# Nanobody variants against a HicB-like antitoxin

A tryptophan on one of the target's helices was the landmark of this site, with aromatic and aliphatic side chains of the starting nanobody gathered around it. The target was a HicB-like antitoxin domain-containing protein from Dethiosulfovibrionaceae. All structures and mutation effects were computed, and none was measured experimentally.

Target sequence: MNKVPYYTYPAVFYPDGDGWSVEFPDLENCFTSADSLEEALIEAQSILEDCMYFREVQKDEIPEPTDVDTIVPPEGGLVQRVVADMGPTRRAWSKKSVKKTLTVPSWMEEELKKHEDINVSFILQEAIKKELNIKEPSL

Starting nanobody: QLQLVESGGGLVQAGGSLRLSCTASGSTYAMGWFRQGPGKEREFVAVILRSYDVLYYVDSVKGRFTISRDNAKNTLYLQMNSLKSEDTAVYYCAAIEQSKNISQYWGKGTRVTVSS

Predicted structure:
Amino acid sequence: MNKVPYYTYPAVFYPDGDGWSVEFPDLENCFTSADSLEEALIEAQSILEDCMYFREVQKDEIPEPTDVDTIVPPEGGLVQRVVADMGPTRRAWSKKSVKKTLTVPSWMEEELKKHEDINVSFILQEAIKKELNIKEPSL
Amino acid sequence: QLQLVESGGGLVQAGGSLRLSCTASGSTYAMGWFRQGPGKEREFVAVILRSYDVLYYVDSVKGRFTISRDNAKNTLYLQMNSLKSEDTAVYYCAAIEQSKNISQYWGKGTRVTVSS
């Protein structure tokens, strides 16, 4: 199955105690809460991204989104489309490395031998991220 | 930098139990267990997102493994019951700090061997 870059699902946001709760009518076991509506909107994106990631890895059904216009929120609540950006989340949970065969000048290899504490793979990853203008944090 | 320390692995006979632990040096958004068996790719086992209420398990461990978390101790647990030979793997703890630009951390792994 081809992995899609984005998912979009309606979420229901409603006041709950001193804060807000979020649930996705189409997605069981996908919910969160926050102290304010603004935080709930941010948290909704994060939880949707993780829930969809684990549905992918478990090969669970990925249902069609319900039409947002057919959803009636609780009193004081609202319904909003939430967009999951799957790239960063997939990278965060999947740690795959590939081997690349490279050459360096012989003097550089001799200098590296003097410093067994140098992590060449880490240096390469940082350089590639910089060249590609990728702002993901290093591990 | 967040540090993750796993423990609890070992040799156990089929049908037996083990409890894995993973202590994080700081607060985390999400924590989970992954494993890599001989000659296989690393696979997801179980995860806890945000709260205790959002849990996922791979099908092959449902009903046998239980993931749990002690937030006061920043410690993640995996109770493994009814172990089978196919559960033999190196088990890795993983964690994500709360950030839109996700910083992920992995432990060094703890080996679980299930003998017949």
């Amino acid at each position: 199955m081809n992995k899609v870059p984005y998912y979009t699902y309606p979420a229901v946001f409603y006041p709950d105690g001193d804060g807000w709760s979020v649930e996705f009518p189409d997605l069981e076991n996908c919910f969160t809460s926050a102290d304010s509506l603004e935080e709930a909107l941010i948290e909704a994106q994060s939880i949707l991204e993780d829930c969809m990631y684990f549905r992918e890895v478990q090969k669970d059904e990925i249902p069609e989104p319900t039409d947002v216009d057919t959803i009636v929120p609780p009193e004081g609540g609202l319904v909003q489309r939430v967009v999951a950006d799957m790239g960063p989340t997939r990278r965060a949970w999947s740690k795959k490395s590939v081997k690349k065969t490279l050459t360096v000048p012989s003097w550089m290899e001799e200098e590296l031998k003097k410093h067994e504490d140098i992590n060449v793979s880490f240096i390469l990853q940082e350089a590639i991220k910089k060249e590609l203008n990728i702002k993901e944090p290093s591990l | 930098q967040l540090q993750l320390v796993e423990s609890g692995g070992g040799l156990v006979q089929a049908g037996g139990s083990l409890r894995l632990s993973c202590t994080a040096s700081g607060s985390t958004y999400a924590m989970g267990w992954f494993r890599q068996g001989p000659g296989k790719e690393r696979e997801f086992v179980a995860v806890i997102l945000r709260s205790y209420d959002v849990l996922y398990y791979v099908d092959s461990v449902k009903g046998r493994f239980t993931i749990s978390r002690d937030n006061a101790k920043n410690t993640l647990y995996l109770q493994m019951n009814s172990l089978k030979s196919e559960d033999t793997a190196v088990y890795y703890c993983a964690a994500i700090e709360q950030s839109k630009n996700i910083s992920q951390y992995w432990g060094k792994g703890t080996r679980v061997t299930v003998s017949s």

Numbering ran sequentially along each chain and followed no antibody scheme. All mutations were in the nanobody, and each mutant was compared with the reference, the best design up to that point.

1. Q104A was predicted to be beneficial and became the reference. The glutamine had rested against target A92, whereas the alanine formed a backbone-to-backbone hydrogen bond with it. The shorter side chain probably let the main chains approach each other.

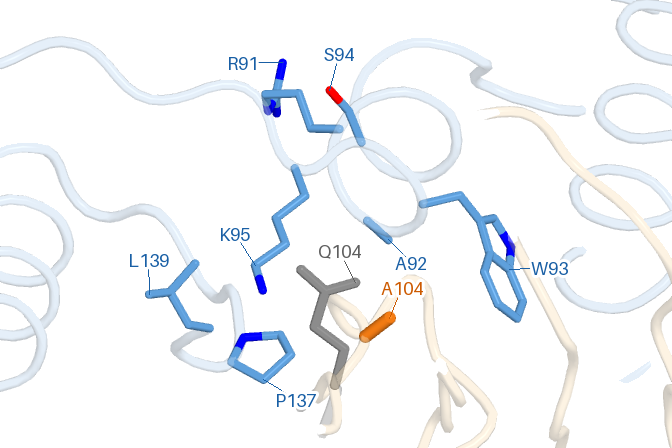
Q104A near target A92, W93 and P137, with the old side chain gray, the new one orange and target residues blue. These views use one predicted model apiece and draw its polar contacts as dashes; the description keeps to bonds found in a majority of the models.

2. V54S came out behind in the prediction and was dropped. Valine had packed against target N29 and F31. Serine hydrogen-bonded to the N29 backbone, but the F31 contact disappeared, as did the backbone hydrogen bond from binder L55 to N29. The new bond apparently could not repay those losses.

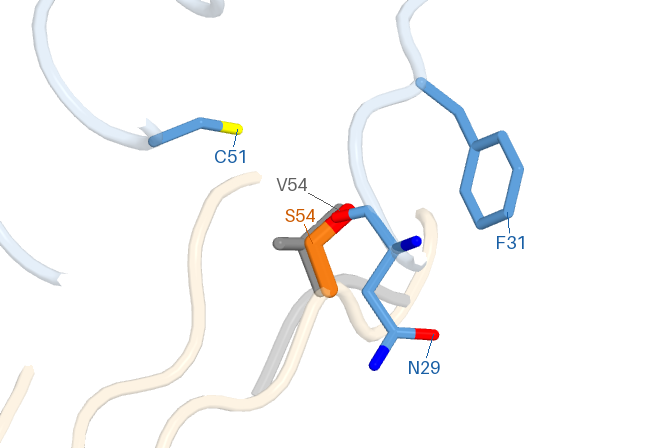
V54S beside target N29, F31 and C51.

3. Y56R was predicted to be strongly deleterious. Tyrosine had hydrogen-bonded to the backbone of target N29 and lain against C51, F54 and Q58. The mutant could not be placed reliably, which suggested that a flexible, charged chain was a poor substitute for the ring.

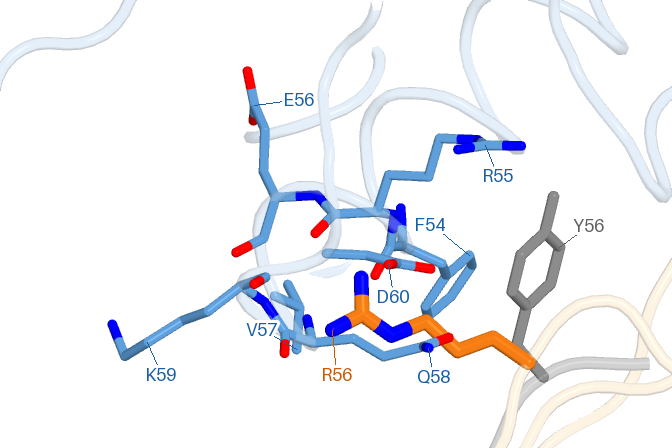
Y56R laid onto the reference pose, near target F54, R55, Q58 and D60.

4. R50W with S103W fell far behind in the prediction. The arginine had only grazed target T32 and E43, and the serine target A92, E136 and P137. No trustworthy pose emerged. Either indole might have crowded the interface, but their effects could not be separated.

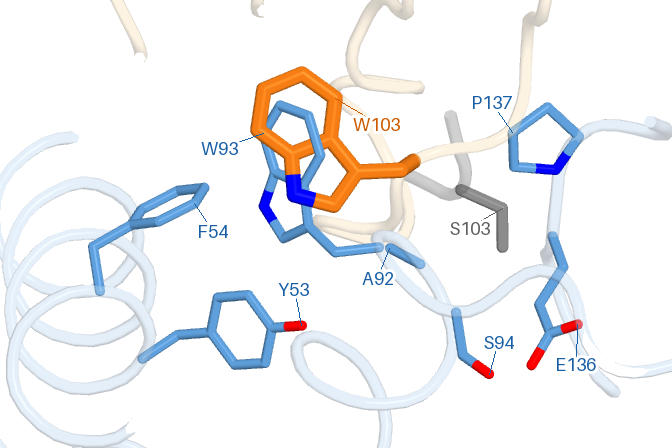
S103W superimposed on the reference pose, with target A92, E136 and P137.

5. Combining R50Y and Y56S was also predicted to be highly deleterious, and the binding mode was uncertain. Removing the ring that had met target C51 and F54 was a plausible cause, given mutant 3, although the new tyrosine may have contributed.

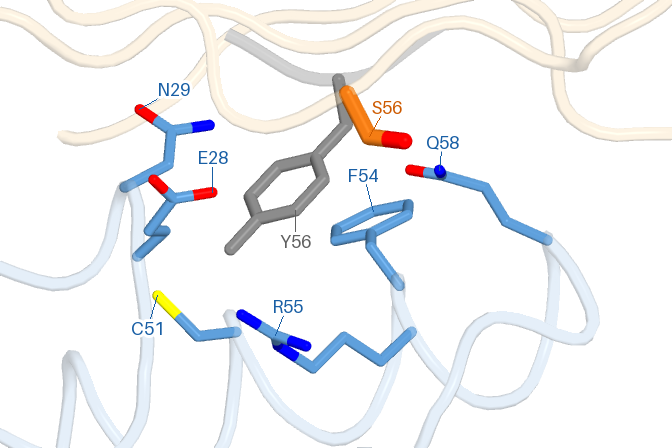
Y56S overlaid on the reference pose, among target N29, C51, F54 and Q58.

6. Y29K with A30S came out ahead in the prediction, and both were carried forward. Where tyrosine had scarcely reached target E43, lysine formed a salt bridge. Serine kept alanine's contact with target W93 and added a hydrogen bond to D50. Both suited this acidic helix, and neither could be credited alone.

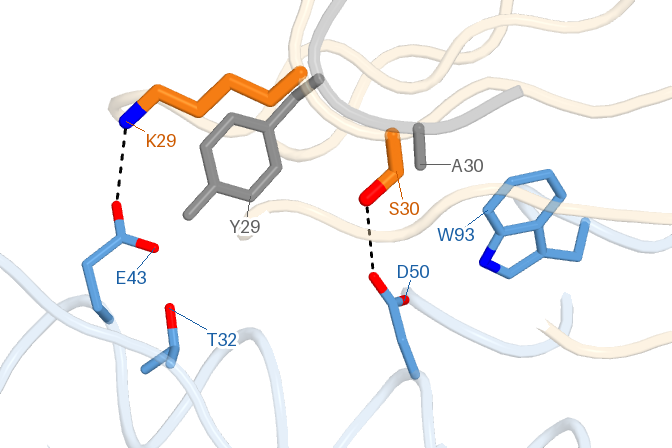
Y29K and A30S with target T32, E43, D50 and W93.

7. R50G was predicted to be beneficial and was kept. Arginine had formed a salt bridge with target E43 and packed against S46 and I47, while glycine only brushed I47. Those losses did not explain the gain. Binder Y52 now met target F31, so removing the side chain may have let the loop settle.

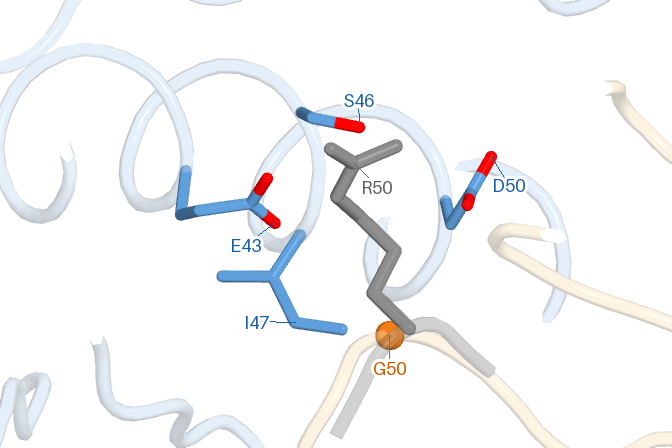
R50G alongside target E43, S46, I47 and D50.

8. V54Y put the design far behind in the prediction. Of valine's contacts with target N29, F31 and I47, tyrosine retained only N29, and the pose shifted. Binder L55 and Y56 lost their hydrogen bonds to N29, and Y56 left target C51 and bonded to D60. The ring seemed too large for this spot.

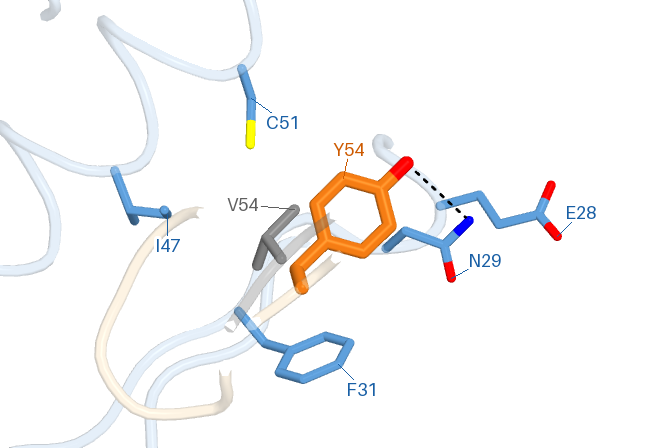
V54Y among target N29, F31, I47 and C51.

9. I102G was predicted to be neutral, so isoleucine stayed. It had leaned on target P88, whereas glycine made only glancing contact with A92 and P137. That packing appeared to contribute little.

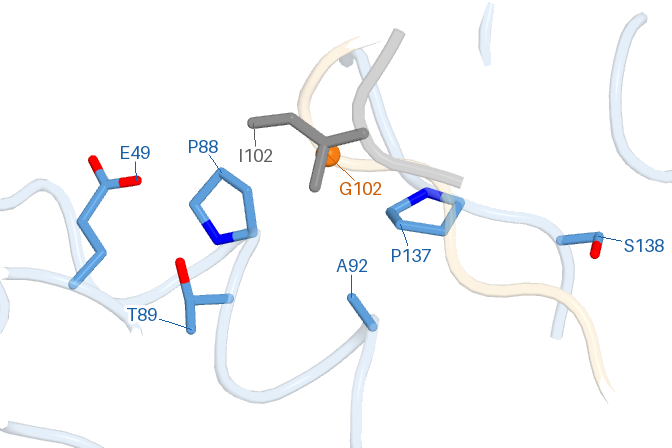
I102G near target P88, A92 and P137.

10. Y56W came out about level in the prediction and was not adopted. Tryptophan gave up the hydrogen bond to target N29 and the C51 contact, but kept F54 and reached R55 and Q58. Its broader aromatic face may have made up the difference.

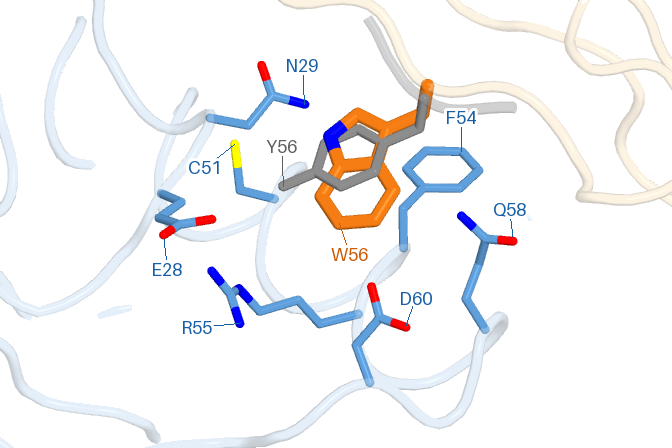
Y56W with target N29, C51, F54, R55 and Q58.

11. S30R with K100R was predicted to be beneficial, and the pair entered the reference. At position 30, the hydrogen bond to target D50 became a salt bridge and the W93 packing remained. Binder S51 also gained hydrogen bonds to target T32 and S33. Position 100 had no lasting target contact before or after, making S30R the likelier contributor, though it was not tested alone.

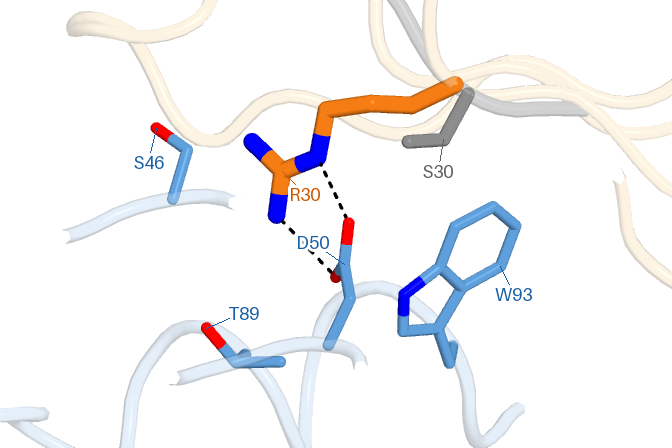
S30R beside target S46, D50, T89 and W93.

12. G50I came out far behind in the prediction. Isoleucine packed against target I47, which glycine had hardly touched, but binder S51 lost its hydrogen bonds to target T32 and S33. A branched side chain probably disfavored the loop shape those bonds needed, and extra packing by binder L49 and D53 did not compensate.

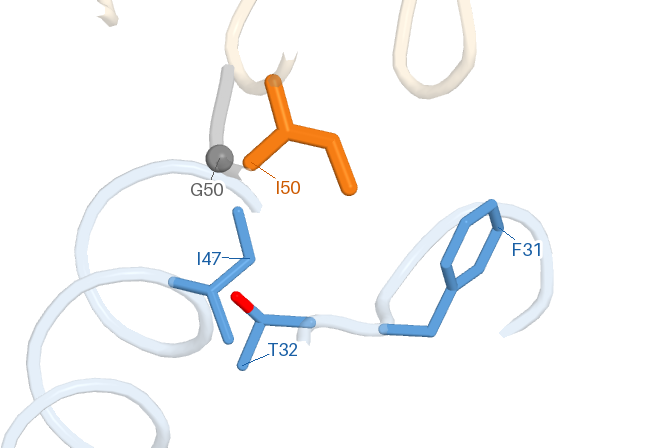
G50I next to target F31, T32 and I47.

13. R30M with M31W was predicted to be strongly deleterious, and no dependable pose was found. Methionine could not reproduce the salt bridge to target D50, and tryptophan added bulk where binder M31 had only skimmed target W93. Either change could have been responsible.

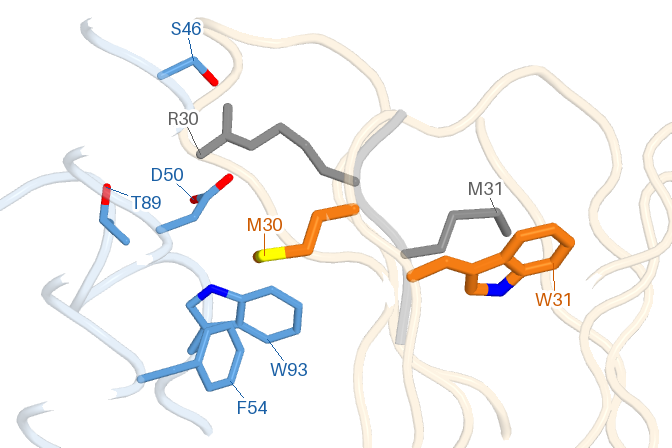
R30M and M31W laid onto the reference pose, near target D50, F54 and W93.

14. R30H trailed the reference in the prediction. Histidine hydrogen-bonded to target D50 and touched S46, but lacked arginine's salt bridge and its contact with W93. A shorter, mostly uncharged side chain seemed less able to serve both partners.

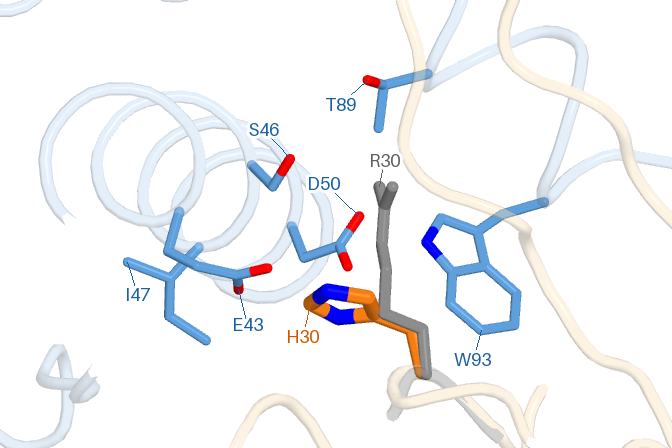
R30H with target S46, D50 and W93.

15. The pair K29N and A104W was predicted to be highly deleterious. Lysine by then lay only loosely against target S33 and E43, and asparagine held no persistent contact. Tryptophan extended alanine's packing from target A92 to P88 and P137. The contacts did not account for so large a drop, and neither mutation was isolated.

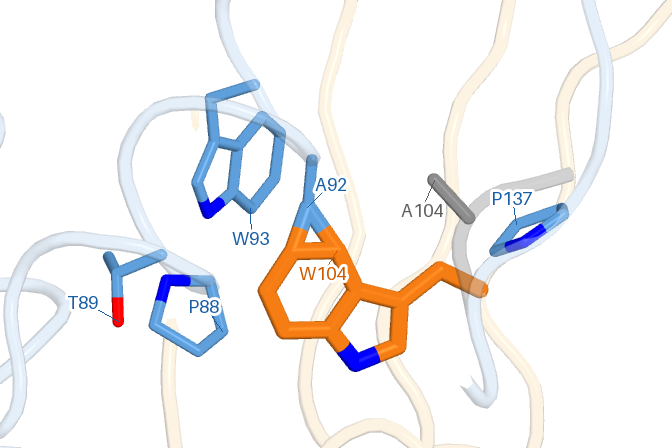
A104W among target P88, A92, W93 and P137.

16. V54F with S99H ended far behind in the prediction. Phenylalanine kept target N29 but exchanged F31 and I47 for C51. Histidine just reached target I42 and E43, where serine had had no stable partner. The pose moved, and binder L55 and Y56 lost their hydrogen bonds to target N29. The resemblance to mutant 8 pointed to the ring at position 54, without excluding S99H.

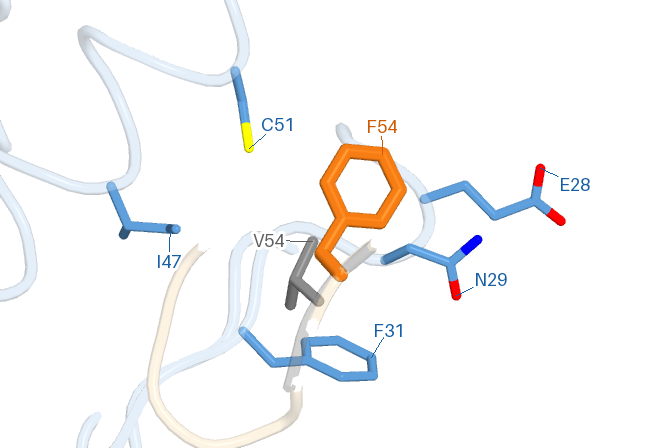
V54F beside target N29, F31, I47 and C51.

The best design overall was mutant 11, which came out far ahead of the start in the prediction and had a confidently modelled interface. Relative to the start, it carried Y29K, A30R, R50G, K100R and Q104A.

Final nanobody: QLQLVESGGGLVQAGGSLRLSCTASGSTKRMGWFRQGPGKEREFVAVILGSYDVLYYVDSVKGRFTISRDNAKNTLYLQMNSLKSEDTAVYYCAAIEQSRNISAYWGKGTRVTVSS

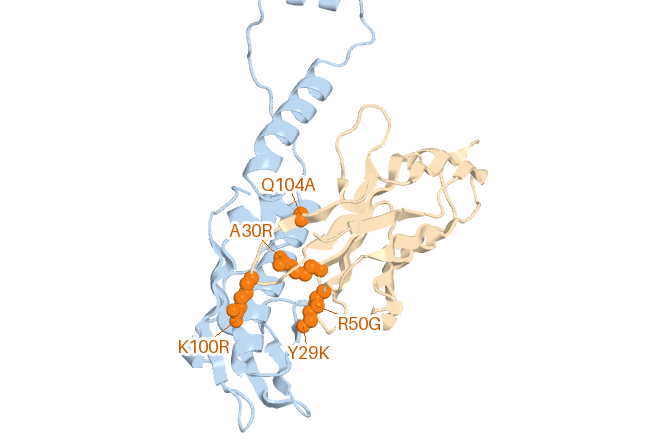
The final complex, with the target pale blue, the binder pale orange and side chains that differ from the start as orange spheres.

Against this target, the predictions favored a nonpolar core with polar contacts around it. Binder F34 and I96 covered target W93, while binder F44, V47 and L49 met target F54, although none of these was varied. Arginine was preferred at binder position 30, where it both paired with target D50 and lay against W93. Position 56 favored an aromatic ring, tyrosine or tryptophan, and position 54 a compact hydrophobic valine against target N29, F31 and I47.

Small residues were favored where the chains appeared to need room: alanine at binder position 104, against target A92, and glycine at 50, next to the contacts of binder S51 and Y52 with the target strand from F31 to S33. The predictions argued against bulk at binder position 50, serine or an aromatic ring at 54, loss of the ring at 56, and giving up the positive charge at 30.